A minibinder against a Bacillales acyl carrier protein

The target was acyl carrier protein from Bacillales, with the sequence: MMMTVEMKEKLKELVANTIEVDEFEEHDRFVEDFGVDSMMVLELVARIEKEFGVSIPDEYFAEFQTFADVALITEKCMKETESASL

The starting binder had the sequence: PLSNEERIREIMKEARELWRIVDSFKESLNPGEREKRNGLFAGLQKAFRGLMREFVNAESEEDPKKLEAHVDNVEFYLNEIKRLMKELLSQ

Predicted starting complex, target first:
């Protein structure tokens, strides 16, 4: 399933609320630019899994450095979840 | 006795403090010492992940019995975190 513009906007709002930042650019780095700690990354992952009905493998957590990463990984997991549901 | 809302608030407060301790300890280790403990760090990450999943589920739960079940699960994972931390820090 490809991520729609509407889904990406929903994901952006979820991320903004979780890391408590009003606005950010797609390539702003969570840790370096906003001081997000790794506990917030765990919270973010849990909220994405619930909202989008996906399972995000642990190996992706180190890759959650920017919103662009979040969007790409979420889309990958949505495709993998769709395939596994066969 | 604490309400479920008070229980989860206190558990999350403690969990955040424990995470800071784990994170600080991990950062204090050179790469070799960190690698020796990779299994324990992975176990801790899984326990914190489980705790956070149940917390997120609890936030949106309106059924008191289902809410209590989620809070009980959050507490279970907190206890697992404490057990693993004792092992980690005893190295």
């Amino acid at each position: 399933m490809m991520m729609t513009v509407e889904m990406k906007e929903k994901l952006k709002e979820l991320v903004a609320n979780t890391i408590e930042v009003d606005e950010f650019e797609e390539h702003d780095r969570f840790v370096e630019d906003f001081g997000v700690d790794s506990m917030m990354v765990l919270e973010l992952v849990a909220r994405i899994e619930k909202e989008f009905g996906v399972s995000i493998p642990d190996e992706y957590f180190a890759e959650f450095q920017t919103f662009a990463d979040v969007a790409l990984i979420t889309e990958k997991c949505m495709k993998e979840t769709e395939s596994a549901s066969l | 006795p604490l309400s479920n809302e008070e229980r989860i608030r206190e558990i999350m407060k403690e969990a955040r403090e424990l995470w800071r301790i784990v994170d600080s300890f991990k950062e204090s280790l050179n790469p070799g010492e960190r690698e020796k403990r990779n299994g324990l760090f992975a176990g801790l990450q899984k326990a914190f992940r489980g705790l956070m999943r149940e917390f997120v589920n609890a936030e949106s739960e309106e059924d008191p019995k289902k809410l209590e079940a989620h809070v009980d699960n959050v507490e279970f994972y907190l206890n697992e975190i404490k057990r693993l931390m004792k092992e980690l820090l005893s190295q």

All structures and binding effects described here are model predictions, not experimental findings.

The first trial changed the binder's arginine 49 to lysine and glutamate 59 to tyrosine. Arg49 had formed salt bridges with target Glu49 and Asp58 and a hydrogen bond to the Ile56 backbone, while Glu59 had paired with target Arg47. The modelled interaction became much weaker, and the starting design remained the reference, the best so far. Lys49 lost Glu49, and Tyr59 found no steady partner. Both lost charge pairs probably mattered; lysine spans separate acids less readily than arginine's broad guanidinium group.

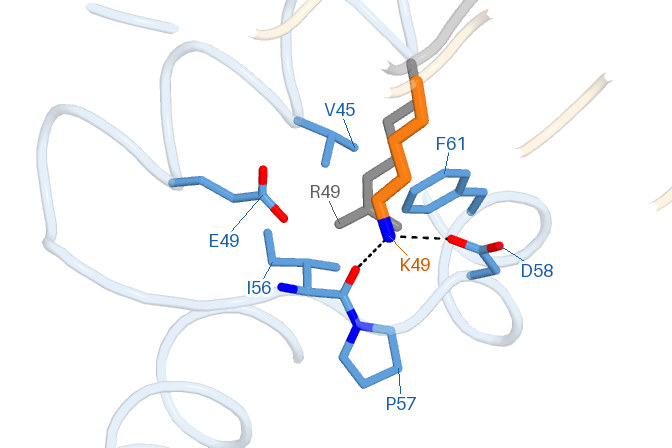
Arginine 49 to lysine near target Glu49, Ile56 and Asp58, with the old side chain gray, the new one orange and target residues blue. The close-ups each come from a single predicted structure, whose polar contacts are dashed; some don't hold up in repeat predictions, and the text doesn't count them.

Trial 2 changed glutamine 45 to leucine, phenylalanine 55 to tyrosine and serine 60 to threonine, all on the binder's second helix. Gln45 had rested on target Phe61, while the others grazed Arg47 and Lys50. The design ranked better and became the reference. Leu45 lay against Asp58 as well as Phe61, and the other two stayed marginal. A nonpolar neighbour plausibly suited Phe61, although no mutation was tested alone.

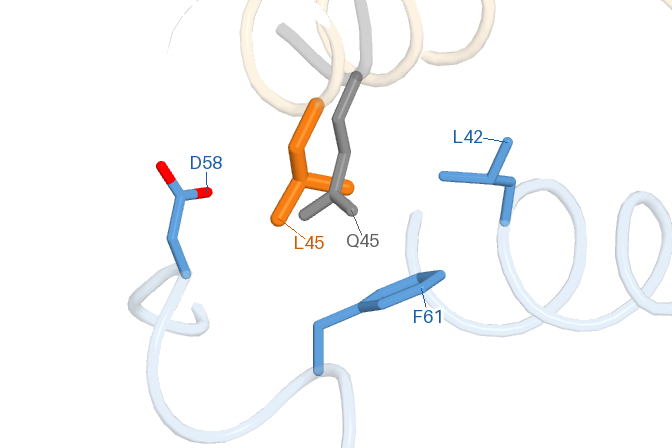
Glutamine 45 to leucine, with target Leu42, Asp58 and Phe61.

In trial 3, tryptophan 19 to phenylalanine accompanied methionine 52 to alanine. Trp19 had hydrogen-bonded to target Ser38 and touched Met39, Leu42 and Phe61; Met52 had covered Met39, Leu42, Glu43 and Ala46. The modelled interaction grew stronger, and both mutations were carried forward. Phe19 kept its neighbours without the hydrogen bond, and Ala52 touched only Leu42. The smaller side chains may have let the first helix settle closer, since binder Met12 now reached target Met39 and Glu43, and binder Arg16 paired with Glu43.

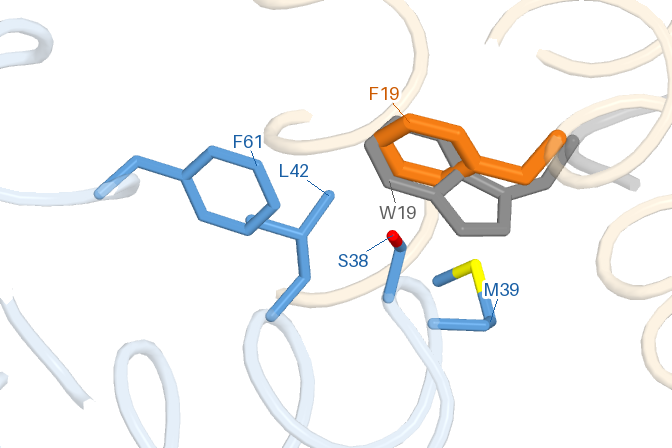
Tryptophan 19 to phenylalanine, with target Ser38, Met39, Leu42 and Phe61.

Trial 4 combined alanine 15 to proline, arginine 16 to tyrosine and tyrosine 55 to lysine. Ala15 had grazed target Met39, Arg16 had bridged Asp37 and Glu43, and Tyr55 had leaned on Glu43. The combination was expected to hurt binding and was dropped. Tyr16 offered Glu43 only a hydrogen bond, while Lys55 paired with it but sat near the like-charged Arg47. Losing arginine's salt bridges and placing proline within a helix were both plausible costs.

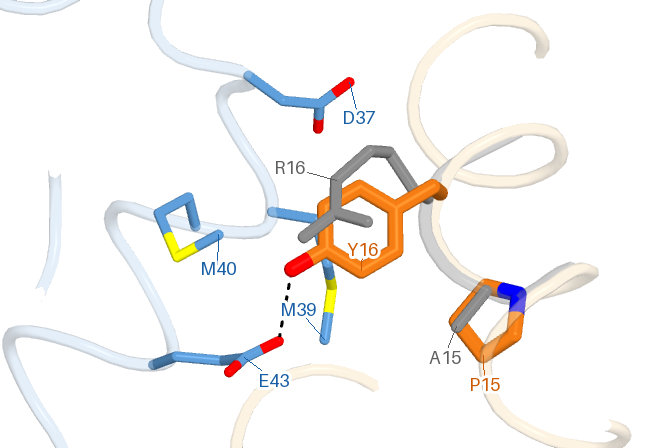
Arginine 16 to tyrosine and alanine 15 to proline, with target Asp37, Met39, Met40 and Glu43.

Trial 5 changed alanine 15 to leucine, arginine 16 to alanine and valine 56 to tyrosine. The first two had faced target Met39 and its acidic neighbours, and Val56 had touched Ala46 and Arg47. This variant ranked far worse than the reference. Leu15 met Met39, and Tyr56 hydrogen-bonded to Glu43 and Arg47, but these gains apparently could not offset the loss of Arg16's salt bridges and binder Met12's contacts.

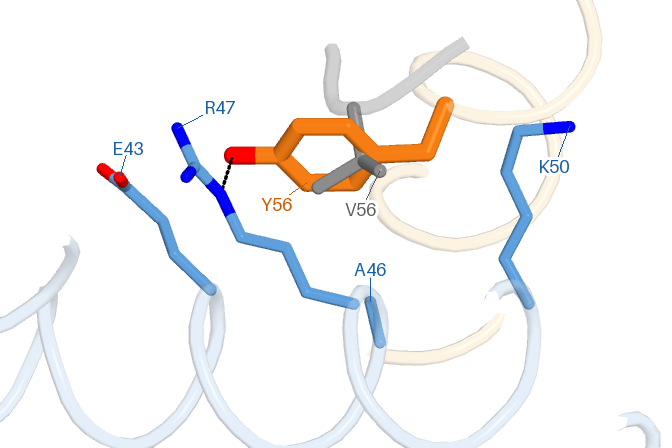
Valine 56 to tyrosine, with target Glu43, Ala46, Arg47 and Lys50.

Trial 6 introduced phenylalanine 19 to lysine and isoleucine 21 to glutamate. Phe19 had lain among target Ser38, Met39, Leu42 and Phe61; Ile21 had no steady partner. The ranking hardly moved, and the reference stood. Lys19 gave up Leu42 and Phe61 but still touched Met39 and hydrogen-bonded to Ser38, perhaps in compensation. Glu21 made no lasting contact.

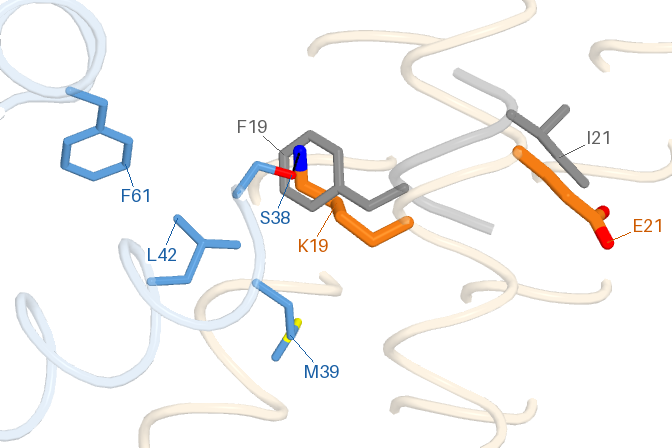
Phenylalanine 19 to lysine and isoleucine 21 to glutamate, with target Ser38, Met39, Leu42 and Phe61.

Trial 7 paired alanine 52 to leucine with arginine 53 to tyrosine. Ala52 had touched target Leu42, and Arg53 had formed a salt bridge with Glu49. The modelled interaction weakened, so neither was kept. Leu52 additionally reached Met39 and Glu43, but binder Met12 lost those same partners, suggesting competition for space. Tyr53 gave up the salt bridge and merely brushed Ala46.

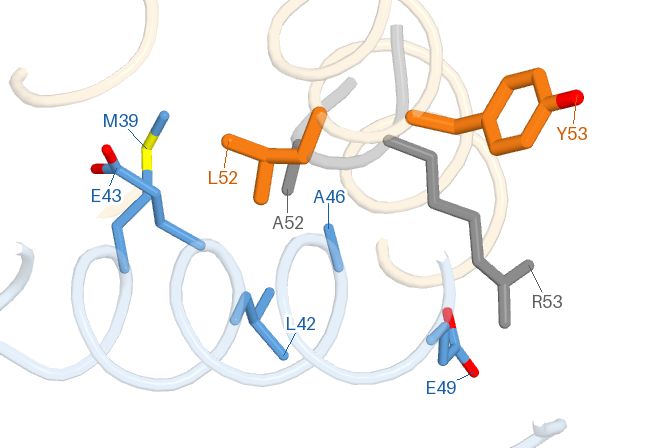
Alanine 52 to leucine and arginine 53 to tyrosine, with target Met39, Leu42, Glu43, Ala46 and Glu49.

In trial 8 the mutations were tyrosine 55 to phenylalanine and asparagine 57 to aspartate. Tyr55 had rested on target Glu43, and Asn57 had hydrogen-bonded to Lys50. Predicted binding was essentially unchanged, and the reference was retained. Phe55 kept its contact, so the hydroxyl seemed dispensable. Asp57 formed a salt bridge with Lys50, perhaps worth little more than the hydrogen bond it replaced.

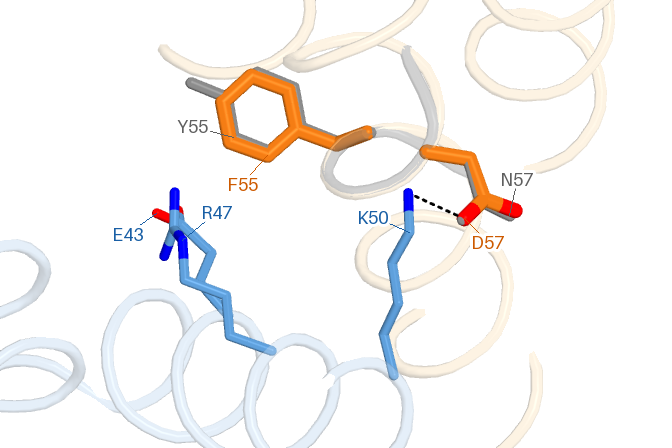
Tyrosine 55 to phenylalanine and asparagine 57 to aspartate, with target Glu43, Arg47 and Lys50.

Trial 9 changed proline 1 to serine and asparagine 4 to proline at the binder's amino terminus, where neither residue had a steady target contact. The variant ranked about level with the reference and was not adopted. The replacements also stayed clear of the target, which probably explains the indifference.

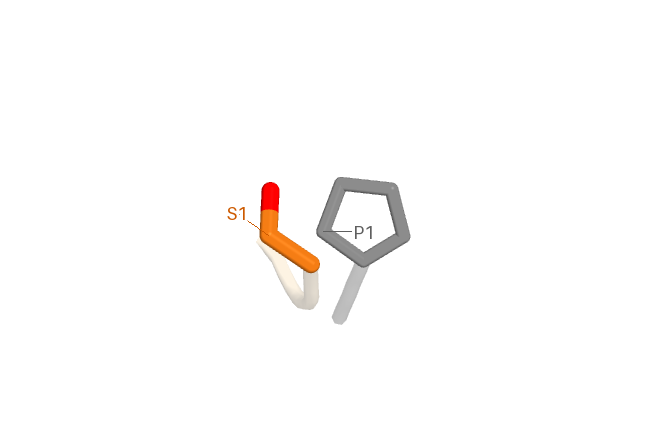
Proline 1 to serine, with no target residue close enough to be drawn.

Trial 10 combined glutamate 5 to leucine, methionine 12 to phenylalanine and aspartate 23 to glutamate. Glu5 had no steady partner, Met12 had touched target Met39 and Glu43, and Asp23 had hydrogen-bonded to Ser38. The modelled interaction stayed about as strong, leaving the reference in place. Phe12 and Glu23 apparently filled their predecessors' roles, keeping the same partners. Binder Arg16 lost its salt bridge to Glu43 but gained contact with Met40.

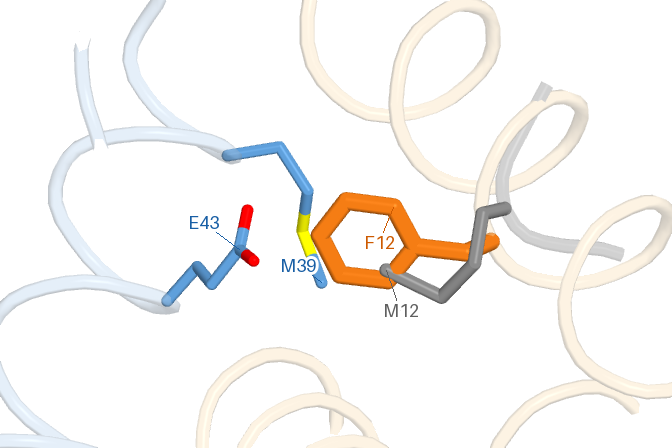
Methionine 12 to phenylalanine, with target Met39 and Glu43.

Trial 11 changed methionine 12 to isoleucine and alanine 52 to methionine, at positions that had touched target Met39 and Glu43, and Leu42, respectively. The pair ranked worse and was discarded. Met52 regained its original broad footprint, while Ile12 lost steady contact. Bulk at 52 may again have excluded residue 12, or isoleucine may simply have lacked the reach.

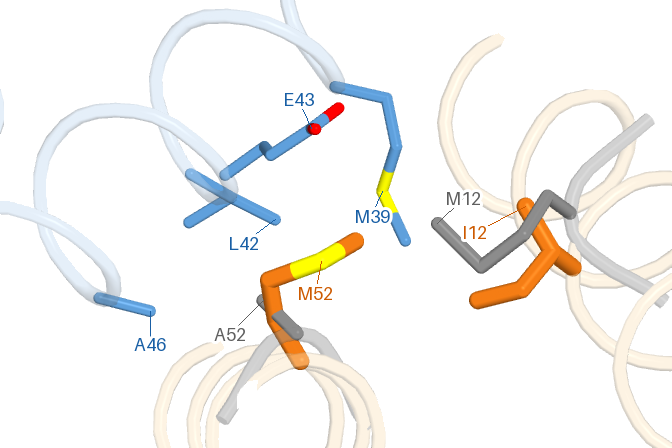
Alanine 52 to methionine and methionine 12 to isoleucine, with target Met39, Leu42, Glu43 and Ala46.

Trial 12 made the mutations phenylalanine 48 to isoleucine and alanine 52 to glycine. Both original residues had rested on target Leu42. The changes were expected to hurt binding and were set aside. Ile48 kept its contact, but Gly52 barely reached Leu42, and binder Leu45 lost it. Thinner cover over Leu42 and glycine's poor helix propensity were possible causes.

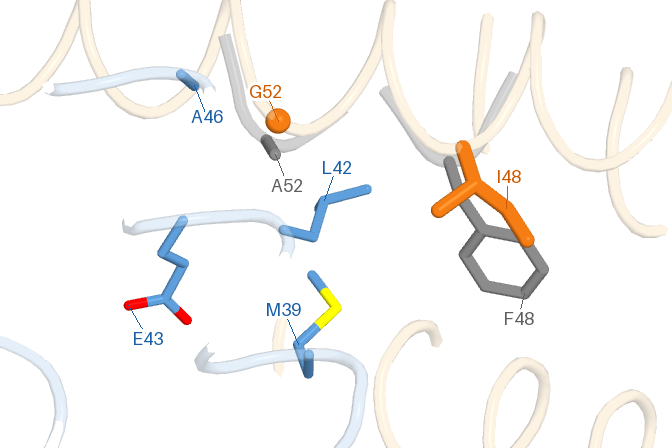
Alanine 52 to glycine and phenylalanine 48 to isoleucine, with target Met39, Leu42, Glu43 and Ala46.

Trial 13 joined leucine 45 to methionine with arginine 49 to tryptophan. Leu45 had touched target Leu42, Asp58 and Phe61, and Arg49 had linked Glu49, Asp58 and the Ile56 backbone. The modelled interaction was weaker, and the reference stayed. Met45 retained only Leu42. Trp49 spread over target Leu42, Val45, Ala46, Glu49 and Phe61, but this packing seemed a poor exchange for arginine's polar network.

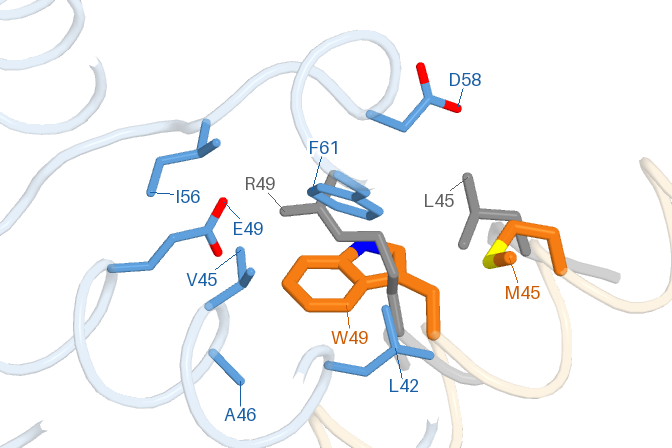
Arginine 49 to tryptophan and leucine 45 to methionine, with target Leu42, Val45, Glu49, Asp58 and Phe61.

Trial 14 changed phenylalanine 19 to valine, arginine 49 to phenylalanine and alanine 52 to valine. All three had touched target Leu42, with Arg49 also holding Glu49 and Asp58. The result ranked worse and was not kept. Phe49 packed much as tryptophan had, without salt bridges, Val19 reached only Met39, and Val52 extended to Met39 and Glu43 as binder Met12 lost Glu43. Any of these could have contributed.

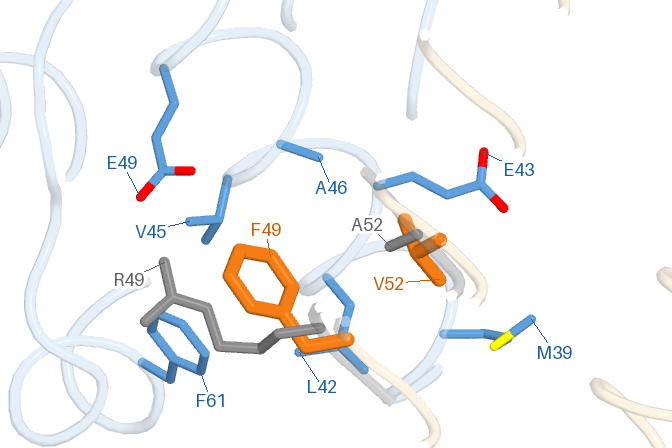
Arginine 49 to phenylalanine and alanine 52 to valine, with target Met39, Leu42, Glu43, Glu49 and Phe61.

Trial 15 brought together alanine 15 to tryptophan, arginine 20 to leucine and tyrosine 55 to phenylalanine. Ala15 and Arg20 had grazed target Met39 and Asp37, respectively, and Tyr55 had leaned on Glu43. Predicted binding fell sharply, and the variant was dropped. Trp15 covered Met39, Leu42 and Glu43, while binder Met12 lost its contacts and Phe19 lost target Phe61. Because Phe55 had been tolerated earlier, crowding by tryptophan was the likelier cause, though Leu20 also removed a positive charge near Asp37.

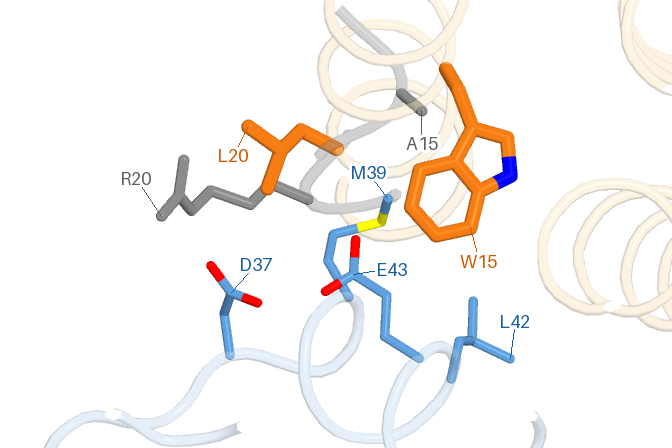
Alanine 15 to tryptophan and arginine 20 to leucine, with target Asp37, Met39, Leu42 and Glu43.

Trial 16 changed arginine 16 to threonine, leucine 45 to glutamine and glutamate 59 to methionine. Arg16 had paired with target Asp37 and Glu43, Leu45 had touched Leu42, Asp58 and Phe61, and Glu59 had paired with Arg47. Together the mutations were expected to hurt, and none was retained. The salt bridges from both charged positions disappeared, and Gln45 kept only Phe61, so the cost may have been shared.

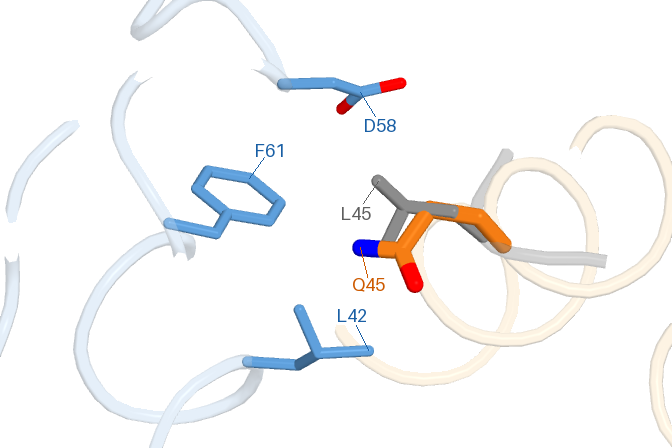
Leucine 45 to glutamine, with target Leu42, Asp58 and Phe61.

Trial 17 coupled alanine 15 to lysine with arginine 16 to glycine. Both original residues had faced target Met39, with Arg16 also bridging Asp37 and Glu43. The modelled interaction became far weaker than that of the reference, which was kept. Lys15 lay on Met39 without taking over either salt bridge, and Gly16 scarcely touched the target. A nearby positive charge apparently could not substitute, and glycine may have loosened the helix.

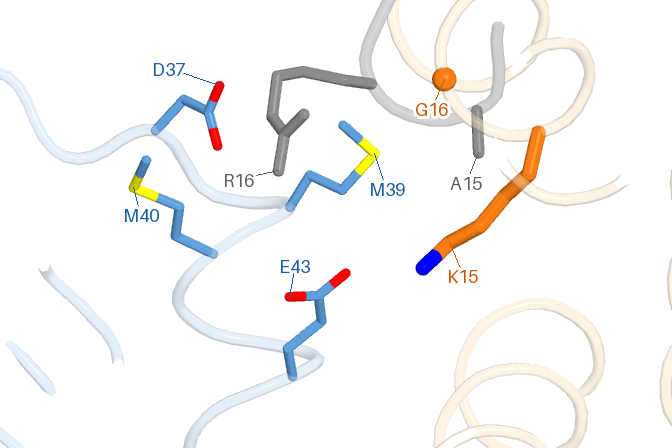
Arginine 16 to glycine and alanine 15 to lysine, with target Asp37, Met39, Met40 and Glu43.

Trial 18 changed alanine 15 to serine, arginine 49 to leucine and arginine 53 to proline. Ala15 had grazed target Met39; both arginines had paired with target Glu49, and Arg49 also with Asp58. The variant ranked far worse and was discarded. Ser15 had no steady contact, Leu49 touched Leu42 and Phe61, and Pro53 touched Ala46. Leaving target Glu49 without either partner was probably costly, and proline may have strained the second helix.

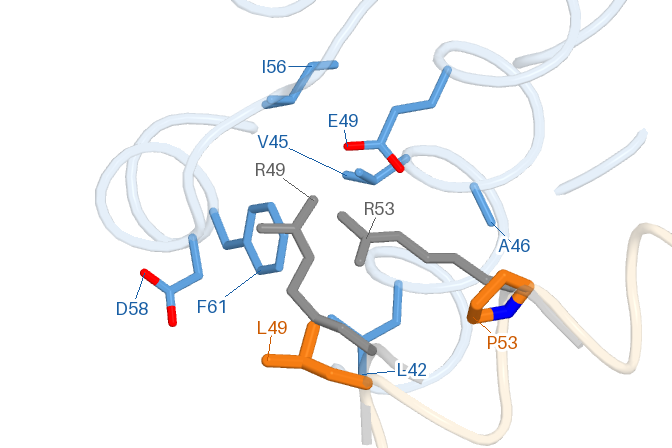
Arginine 49 to leucine and arginine 53 to proline, with target Leu42, Ala46, Glu49, Asp58 and Phe61.

Trial 19 combined lysine 46 to glutamate, phenylalanine 48 to threonine and arginine 53 to phenylalanine. Lys46 and Arg53 had paired with target Asp58 and Glu49, respectively, and Phe48 had rested on Leu42. The modelled interaction weakened, and the reference held. Thr48 touched Met39 and Leu42, but Glu46 placed a like charge beside Asp58 and Phe53 only brushed Ala46, suggesting a largely electrostatic penalty.

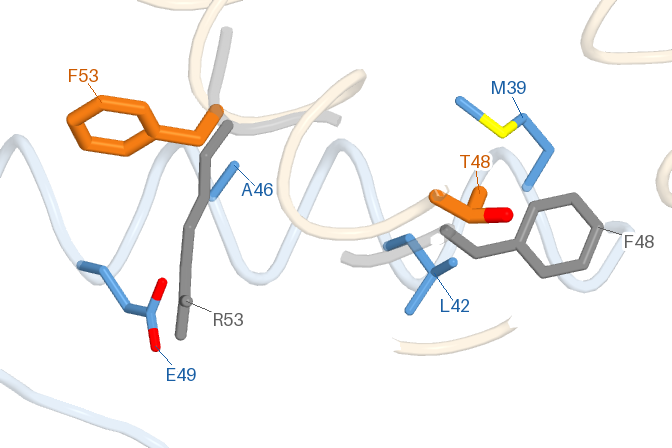
Phenylalanine 48 to threonine and arginine 53 to phenylalanine, with target Met39, Leu42, Ala46 and Glu49.

The best design was that of trial 3, carrying Phe19, Leu45, Ala52, Tyr55 and Thr60. It ranked far better than the start, and its interface was predicted with confidence. Its sequence was: PLSNEERIREIMKEARELFRIVDSFKESLNPGEREKRNGLFAGLLKAFRGLAREYVNAETEEDPKKLEAHVDNVEFYLNEIKRLMKELLSQ

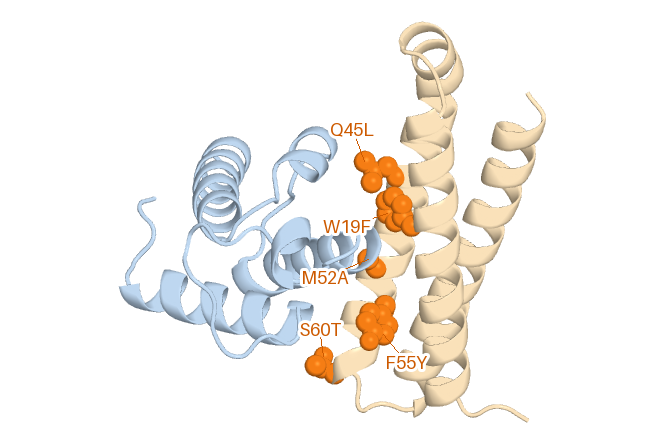
The whole final complex, with the target pale blue, the binder pale orange and side chains that differ from the start as orange spheres.

The predictions favored a closely fitted nonpolar core over target Met39, Leu42 and Phe61, supplied by binder Met12, Phe19, Leu45, Phe48 and Ala52. Phenylalanine could serve at position 12 and lysine at 19, whereas alanine was preferred at 15 and 52. Around this core they favored complementary charges: binder Arg16 against target Asp37 and Glu43, Arg49 against Glu49 and Asp58, Lys46 against Asp58, Arg53 against Glu49, and Glu59 against Arg47. Polar side chains at binder positions 23, 57 and 60 met target Ser38 and Lys50.

Because mutations came in groups, these preferences remained inferences. The predictions argued against bulk at binder positions 15 and 52, glycine or proline within the contacting helices, an acid facing target Asp58, and trading the arginines' salt bridges for more packing.